The starting design is a 63-residue minibinder with a long first helix, a loop, a single strand and a short second helix. Its target is a DUF411 domain-containing protein from Pseudoalteromonas.

Target: MITGRLQWIAHLSENNIQTKAINVNDMGTIKSQYQIKPNMRSCHTAVSADGFVFEGHVPAKHIKQFLAEQHPEKTIGLSVPAMPAGTPGMEMGDRFYKYNIEMLTHDLQQNTYKHISKYAEQF

Starting binder: QESWRRRRRRNRRRFLRVLRRLKREQGVEDLNFFLNEDDDDDGVRIVVFFDDSDDDFFSSLSS

Modelled complex:
């Protein structure tokens, strides 16, 4: 039985992103330490070796794009809040709901990094 | 730019502090994954933190 998290990890591996999954007792503490606002949270929290956050089912394409760019000083990372159907690892038949990949920042600004209007844009 | 490099160093320091805490409290091992011990590794590396105690919540959302 494969969870959505495990399928997301497989999606990352297919795109040359190496992962290590760590089971923790205190996800709330992790999310608070990275200053992830509650409305930006998902089930899992991923962090790159450079310390940037990828919250939830962020497509590997956008993880790579983000890490190749320079960003403003207060940038934390990216989030796909909750678990929208059709995101990588959340494929549920033909269901796909448009969603935003949000920029996580230390300030109170909520900036969309990318709007995803079609399933194929994730790849 | 120098502010980008300072930010990256600060972010990495926080990340390593989190990992050291988890090693101390939960016995998390194999942190060498992030210390770049392999010669051939030029890919992106990401640690994924998850919590199994919320399986009921996760299962209802994913089904």
């Amino acid at each position: 039985m494969i969870t959505g998290r495990l399928q997301w990890i497989a999606h990352l591996s297919e795109n040359n992103i190496q992962t290590k999954a760590i089971n923790v007792n205190d996800m709330g503490t992790i999310k608070s330490q990275y200053q992830i606002k509650p409305n930006m949270r998902s089930c899992h929290t991923a962090v790159s070796a450079d310390g940037f956050v990828f919250e939830g089912h962020v497509p590997a394409k956008h993880i790579k794009q983000f890490l190749a760019e320079q960003h403003p000083e207060k940038t934390i990372g990216l989030s796909v809040p909750a678990m929208p159907a059709g995101t990588p690892g959340m494929e549920m038949g033909d269901r796909f709901y448009k969603y935003n990949i949000e920029m996580l920042t230390h300030d109170l600004q909520q900036n969309t990094y990318k709007h995803i209007s079609k399933y194929a844009e994730q790849f | 730019q120098e502010s980008w490099r300072r930010r990256r160093r600060r972010n990495r320091r926080r990340f390593l502090r989190v990992l050291r805490r988890l090693k101390r409290e939960q016995g998390v091992e194999d942190l060498n994954f992030f210390l770049n011990e392999d010669d051939d590794d030029d890919g992106v590396r990401i640690v994924v933190f998850f919590d199994d105690s919320d399986d009921d919540f996760f299962s209802s959302l994913s089904s």

The binder's strand, R45 to F50, slots between target strands, pairing through its backbone with Q18, K20 and I22 on one side and T45, V47 and A49 on the other. The long helix lies across the target from F52 and H71 to Y34 and V24. Every structure and outcome here is a prediction, with no binding measurements behind it. Each step mutates the best design so far, called the parent.

## Step 1: The strand's exit

Problem: Binder Q1 grazes target Q70, L22 rests on target V24, and D51 on target M27. What do Q1M, L22I and D51I do?

Solution: The rank holds about level, and the parent stays. M1 finds no steady partner, while both isoleucines keep the old contacts. Touching target M27 apparently does not require an acid.

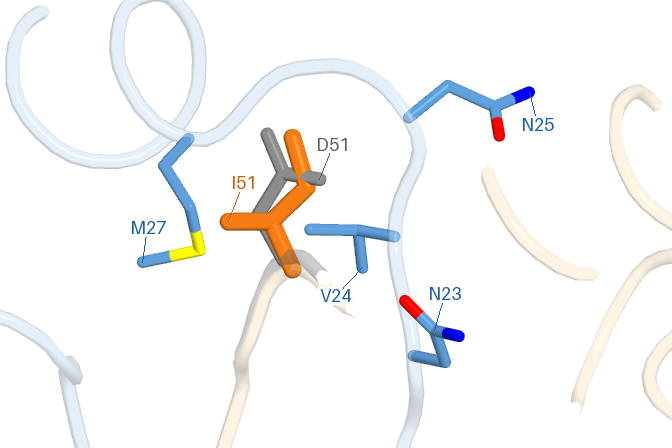
D51I near target V24 and M27, with the old side chain gray, the new one orange and target residues blue. Here and below, any dashes link polar atoms that lie close in one sampled model; only those that persist from model to model count as bonds in the text.

## Step 2: Arginine to lysine

Problem: Binder R21 hydrogen-bonds to target Q33, while E29 and L61 have no lasting contacts. How do R21K, E29N and L61V fare?

Solution: The calculation has no real preference, so the parent remains. K21 loses the bond, N29 brushes target K20, and V61 stays free. The bond to Q33 seems dispensable.

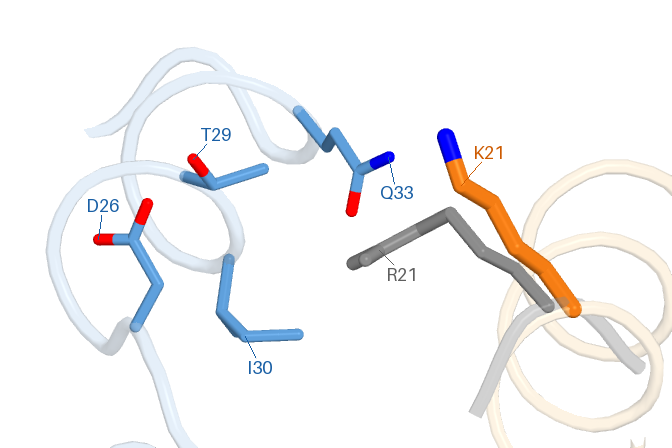
R21K near target D26, I30 and Q33.

## Step 3: Smaller at position 46

Problem: Binder R10 forms a salt bridge with target E73, V28 touches target I22, and I46 nestles among target I17, A46, S48 and I63. What follows from R10G, V28I and I46V?

Solution: There is no predicted gain or loss, and nothing carries forward. The bridge goes, and I28 still meets I22. V46 exchanges target A46 and I63 for T19 and V47 but keeps its backbone pairing, perhaps because valine also suits strands.

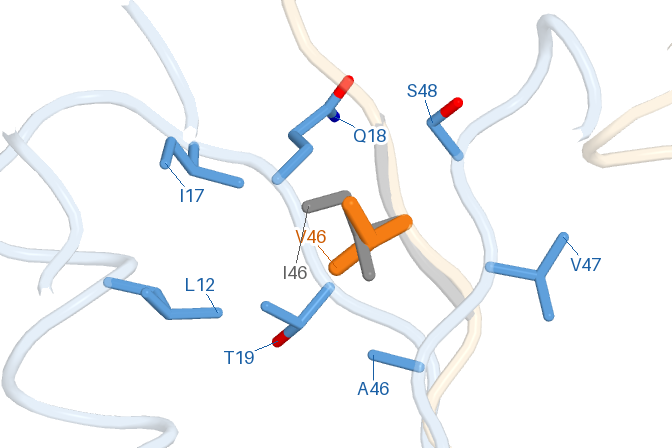
I46V among target I17, T19, A46 and S48.

## Step 4: Methionine in the strand

Problem: Binder F49 lies against target I22, M27, I30 and V47, F58 touches target T3, and L61 is free. What about F49M, F58L and L61F?

Solution: The variant ranks alongside the parent, which stays. M49 covers much the same patch, with target V24 replacing I22, while L58 and F61 make no stable contact. A flexible nonpolar chain can evidently stand in for the ring.

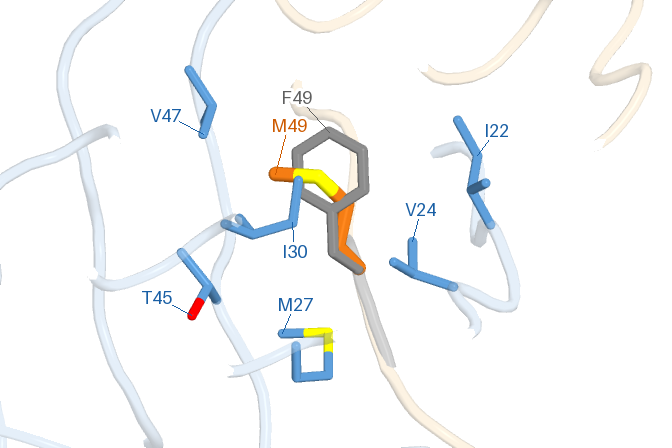
F49M among target V24, M27, I30 and V47.

## Step 5: Alanine in the strand

Problem: Binder R7 bonds to the backbone of target H71 to E73, L22 meets target V24, and V48 contacts target R5, W8, I9 and H44. How do R7N, L22K and V48A compare?

Solution: They are about equal by the score and are not kept. N7 bonds to the target backbone at E73 and T75, and K22 adds a salt bridge to target D26. A48 retains only its backbone pairing, so gains and losses may cancel.

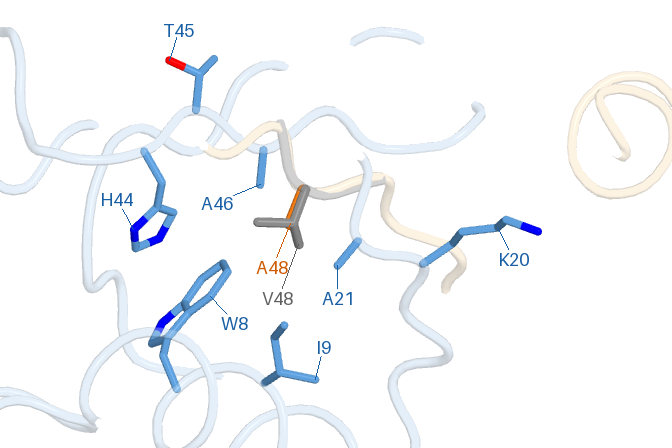
V48A near target W8, I9 and H44.

## Step 6: Polar substitutions

Problem: Binder Q1 skims target Q70, F15 covers target V47, A49 and G51, and F49 occupies the patch around target I30. What happens with Q1D, F15Y and F49K?

Solution: The calculation disfavors the set, and the parent stands. No reliable pose emerges, so new contacts cannot be read. Placing lysine's charge among nonpolar residues is a plausible cost, though either other mutation could contribute.

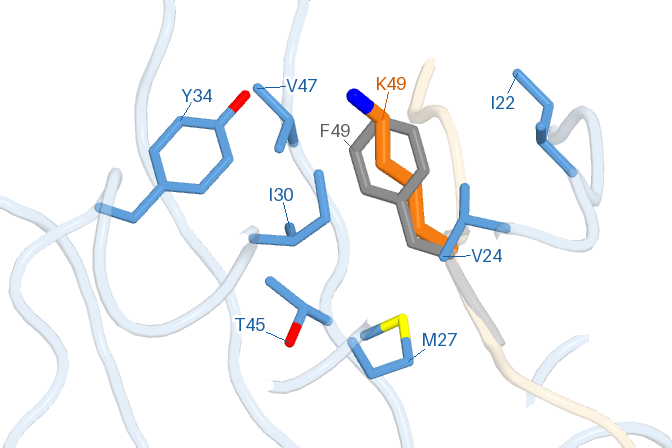
F49K with target I22, M27, I30 and V47.

## Step 7: Beside the target's tyrosine

Problem: Binder R14 leans on target Y34, Q1 hardly reaches target Q70, and L61 has no partner. Do Q1R, R14K and L61A matter?

Solution: The rank hardly moves, leaving the parent in place. K14 keeps Y34 and bonds to the backbone of target Q33, while R1 and A61 remain peripheral. Lysine probably serves because it is also long and positive.

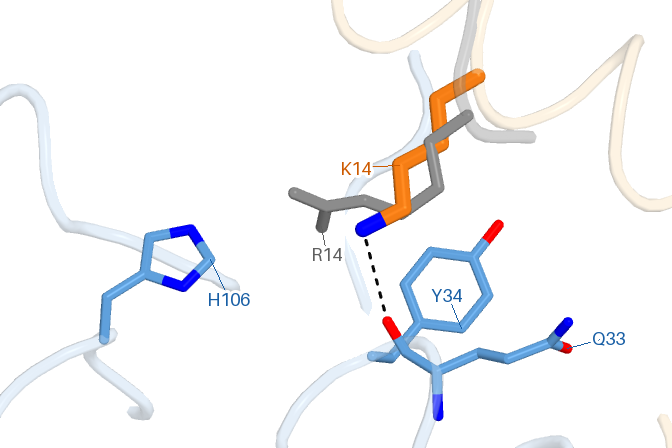
R14K beside target Q33 and Y34.

## Step 8: The strand's entrance

Problem: Binder R12 bonds to the backbone of target A49, V44 touches target I17 and L67, and I46 reaches target I17 and I63. What comes of R12Q, V44L and I46V?

Solution: The calculation is indifferent, so these are dropped. Q12 loses the bond, L44 adds target K64, and V46 again trades I63 for nearer residues. Modest aliphatic swaps seem tolerated here.

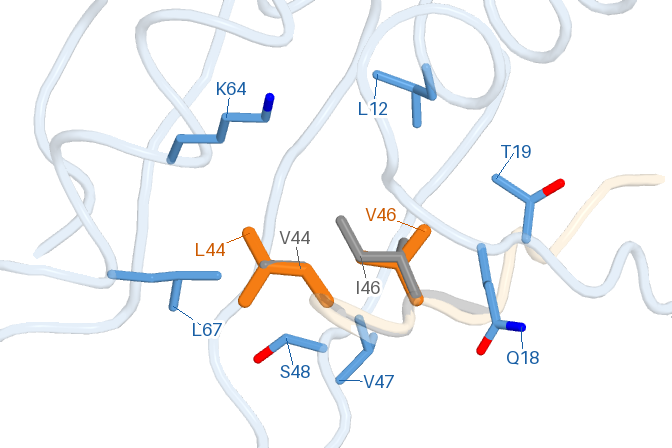
I46V and V44L near target T19, S48, K64 and L67.

## Step 9: Loop and tail

Problem: Binder E29, F57 and S63 all lack steady target contacts. What is the effect of E29Q, F57W and S63T?

Solution: The result is effectively a tie, and the parent continues. None of the replacements engages the target, which likely explains it.

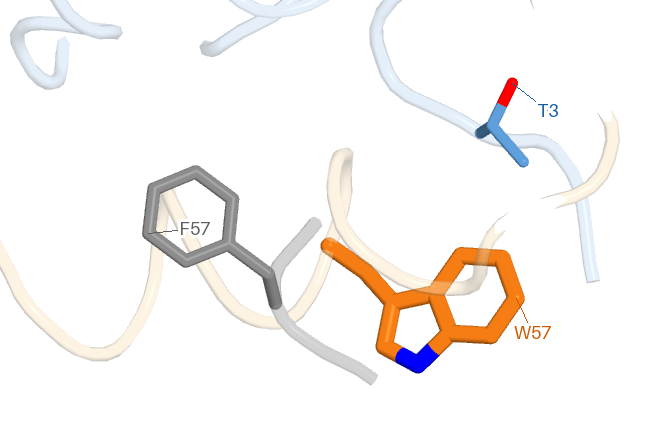
F57W near target T3, with the old binder laid onto the new pose.

## Step 10: Both helices

Problem: Binder R8 pairs with target D50 and touches F52, V18 meets target Y34, and D52 hydrogen-bonds to target N23. How do R8K, V18L and D52S perform?

Solution: This is a predicted gain, and all three enter the new parent. K8 keeps the salt bridge, L18 reaches target I30 as well as Y34, and S52 adds a backbone bond to N23. Leucine's longer nonpolar reach may help, but the credit cannot be divided.

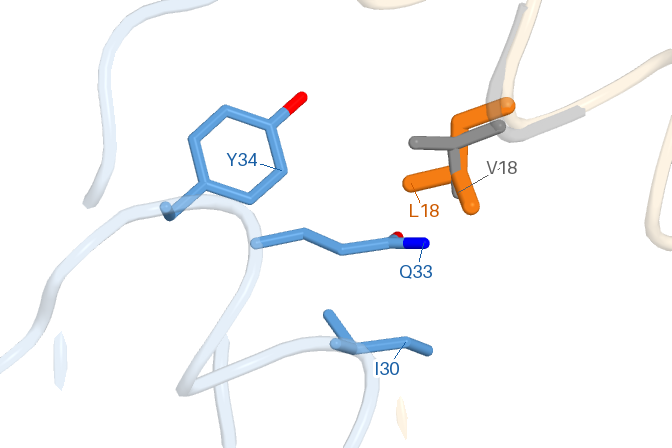
V18L beside target I30 and Y34.

## Step 11: Along the first helix

Problem: In this parent, binder R14 bonds to the backbone of target Q33, L18 contacts target I30 and Y34, and V28 meets target I22. Where do R14G, L18R and V28I lead?

Solution: The design ranks lower and is set aside. G14 has no contact, R18 loses I30, and I28 keeps I22. Lost nonpolar packing and glycine's poor helix propensity are both possible causes.

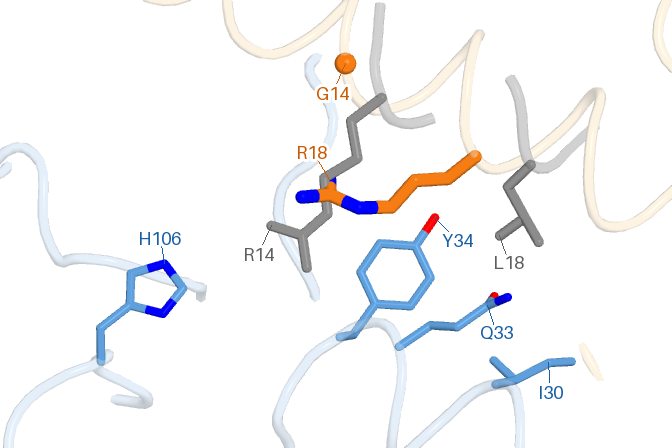
L18R and R14G near target I30, Q33 and Y34.

## Step 12: Neighbors on the strand

Problem: Binder V48 touches target W8, I9 and H44, F49 covers the patch including target V24, and F58 is now free. What do V48I, F49Y and F58L bring?

Solution: They are predicted to destabilize the complex, so the parent stays. I48 adds target T19 and A21, Y49 loses V24, and L58 stays free. Tyrosine's hydroxyl may suit this patch poorly, consistent with the results for methionine and lysine.

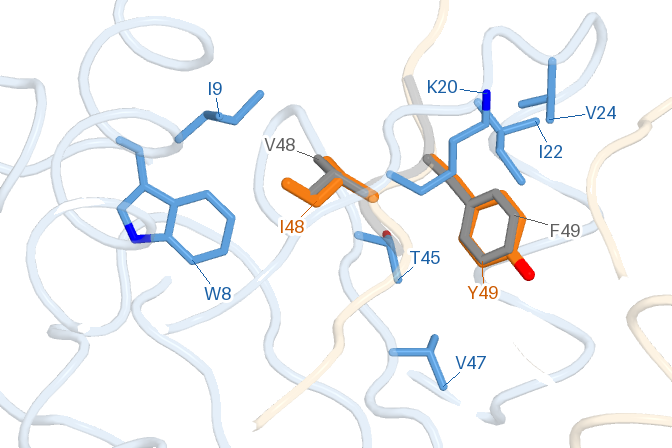
V48I and F49Y near target W8, I9, I22 and V24.

## Step 13: Opposite ends of the interface

Problem: Binder W4 rests on target F52, Q70 and H71, D42 has no steady partner, and S52 bonds to target N23. How do W4S, D42T and S52L rank?

Solution: The variant is inferior by the score and is discarded. S4 merely brushes Q70, and T42 stays free. L52 packs against N23 and keeps the backbone bond, but its side chain cannot hydrogen-bond. Losing that bond or tryptophan's broad surface could explain the drop.

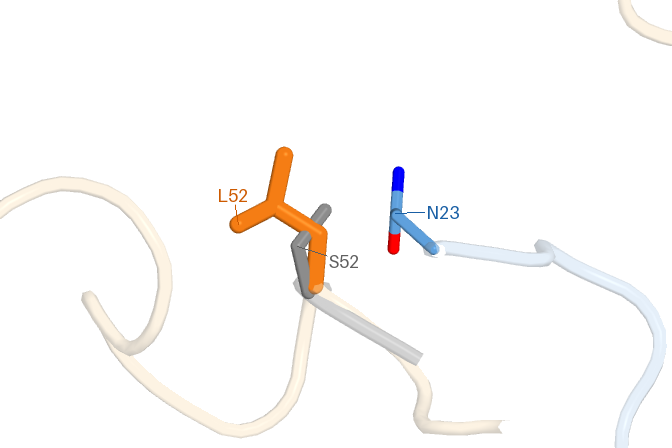
S52L beside target N23.

## Step 14: Three nonpolar replacements

Problem: Binder R7 now forms a salt bridge with target E73, V44 touches target I17 and L67, and V48 meets target W8, I9 and H44. What results from R7I, V44P and V48I?

Solution: The calculation favors this set, which becomes the parent. I7 packs against E73 without the bridge, P44 preserves valine's contacts, and I48 again adds target T19 and A21. Proline may stiffen the strand's entrance while isoleucine fills more space. V48I also appeared in step 12's loss, so its own contribution is uncertain.

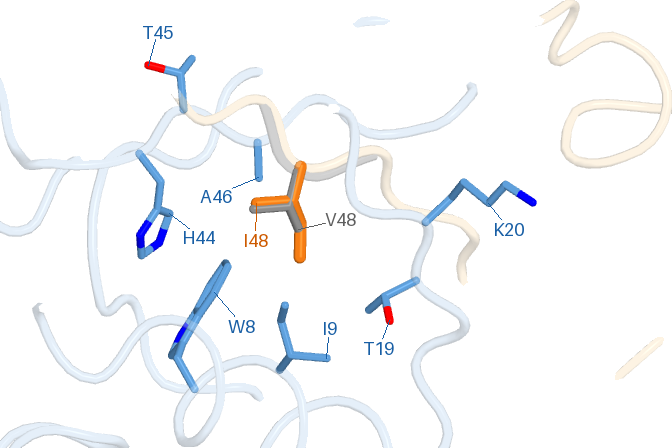
V48I among target W8, I9, T19 and H44.

## Step 15: A ring at position 48

Problem: Binder K8 now touches target F52, L35 touches target A49, and I48 sits against target W8, I9, T19, A21 and H44. What about K8L, L35R and I48Y?

Solution: A large predicted loss leaves the parent unchanged. L8 contacts target D50 and F52, while R35 loses A49. Y48 gives up W8, T19 and H44 for target R5, K20 and A46. The ring may be too bulky for a site that accommodated alanine, valine and isoleucine, though it was not tested alone.

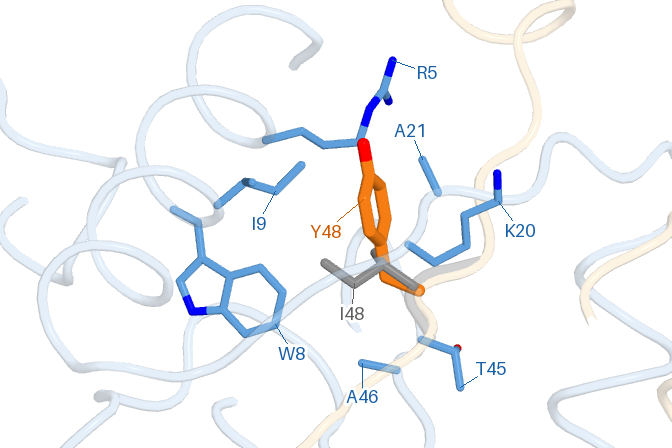
I48Y among target R5, I9, A21 and A46.

## Step 16: Glycine in the helix

Problem: Binder N11 presses on target G51, D42 now makes a backbone bond to target Q18, and S63 is free. How do N11G, D42S and S63Q fare?

Solution: The design ranks higher and becomes the parent. G11 only grazes target D50 and G51, S42 skims target N16 and Q18, and Q63 stays free. Elsewhere, binder I46 gains target F54. These contacts explain little, though removing a side chain might let the helix settle closer.

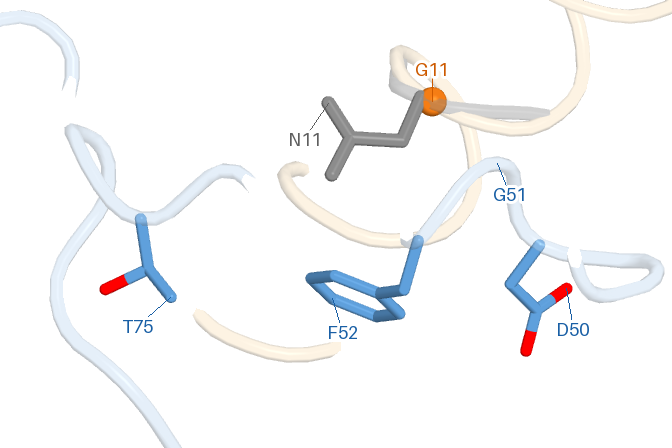
N11G near target D50, G51 and F52.

## Step 17: Added bulk

Problem: Binder G11 lightly touches target D50 and G51, F15 covers target V47, S48 and A49, and P44 meets target I17 and L67. What do G11A, F15Y and P44F do?

Solution: The calculation strongly disfavors them, and the parent holds. A11 contacts target G51 and F52, Y15 shifts from S48 to G51, and F44 adds target K64. Binder E29 loses its salt bridge to target K20. Crowding is possible, and F15Y also featured in step 6's loss, but no single cause is isolated.

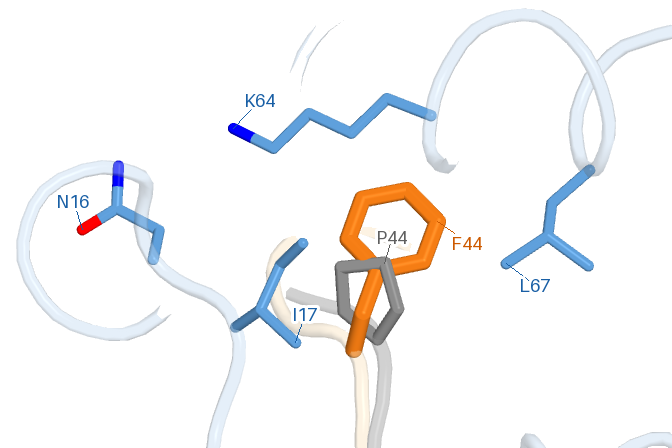
P44F near target I17, K64 and L67.

## Step 18: Helix and loop

Problem: Binder G11 skirts target G51, R14 grazes target Q33, Y34 and H106, and F34 lies across target Q18, T19 and K20. What follows from G11N, R14Q and F34L?

Solution: The outcome is a predicted loss, so none is kept. N11 contacts target G51 and F52, Q14 remains marginal, and L34 moves to target A49. Binder E29 and L31 both leave target I22. The loop's rearrangement may matter, as may restoring a side chain at position 11.

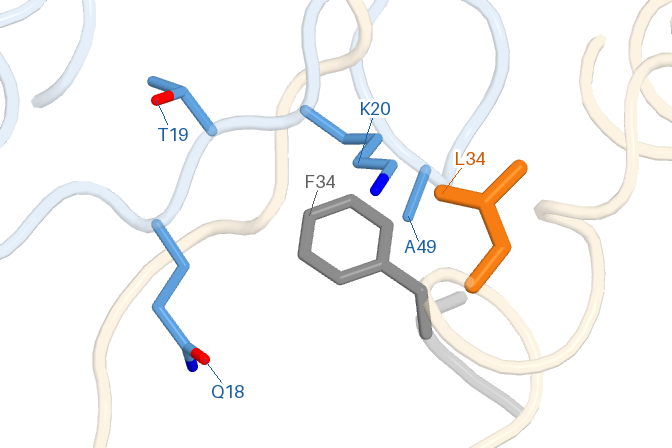
F34L near target Q18, T19, K20 and A49.

## What the target wants

The best design comes from step 16 and carries R7I, R8K, N11G, V18L, D42S, V44P, V48I, D52S and S63Q. It ranks far higher than the start, with a confidently predicted interface.

Final binder: QESWRRIKRRGRRRFLRLLRRLKREQGVEDLNFFLNEDDDDSGPRIVIFFDSSDDDFFSSLSQ

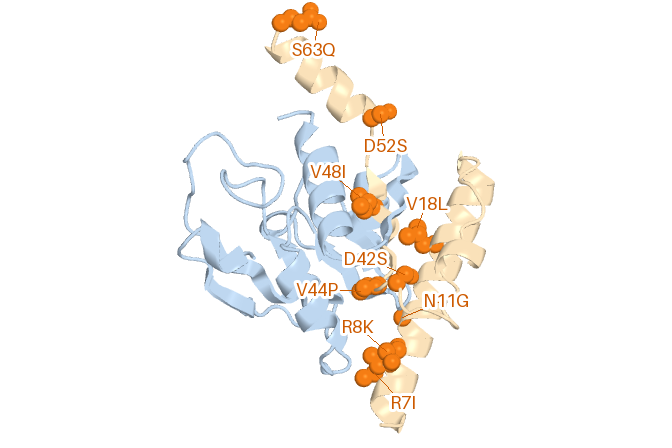
The final complex, with the target pale blue, the binder pale orange and side chains that differ from the start as orange spheres.

Because mutations came in groups, these preferences are inferences. The predictions favor a binder strand paired with target strands on both sides and lined with nonpolar side chains. That means isoleucine or valine at binder position 46, a modest aliphatic residue at 48 facing target W8 and I9, and phenylalanine or methionine at 49 facing target M27 and I30. Proline fits at 44, and binder F50 packs near target A21 and N23 in the best design.

Around that core, the favored binder has tryptophan at 4, glycine at 11 opposite target G51, phenylalanine at 15 and 34, leucine at 18 against target I30 and Y34, and serine at 52 bonding to target N23. Individual peripheral polar contacts and the tail seem more forgiving.

The predictions argue against sets that put charge at binder positions 18 or 49, tyrosine at 15 or 49, or large rings at 44 or 48, or that strip the aromatic side chains from 4 or 34.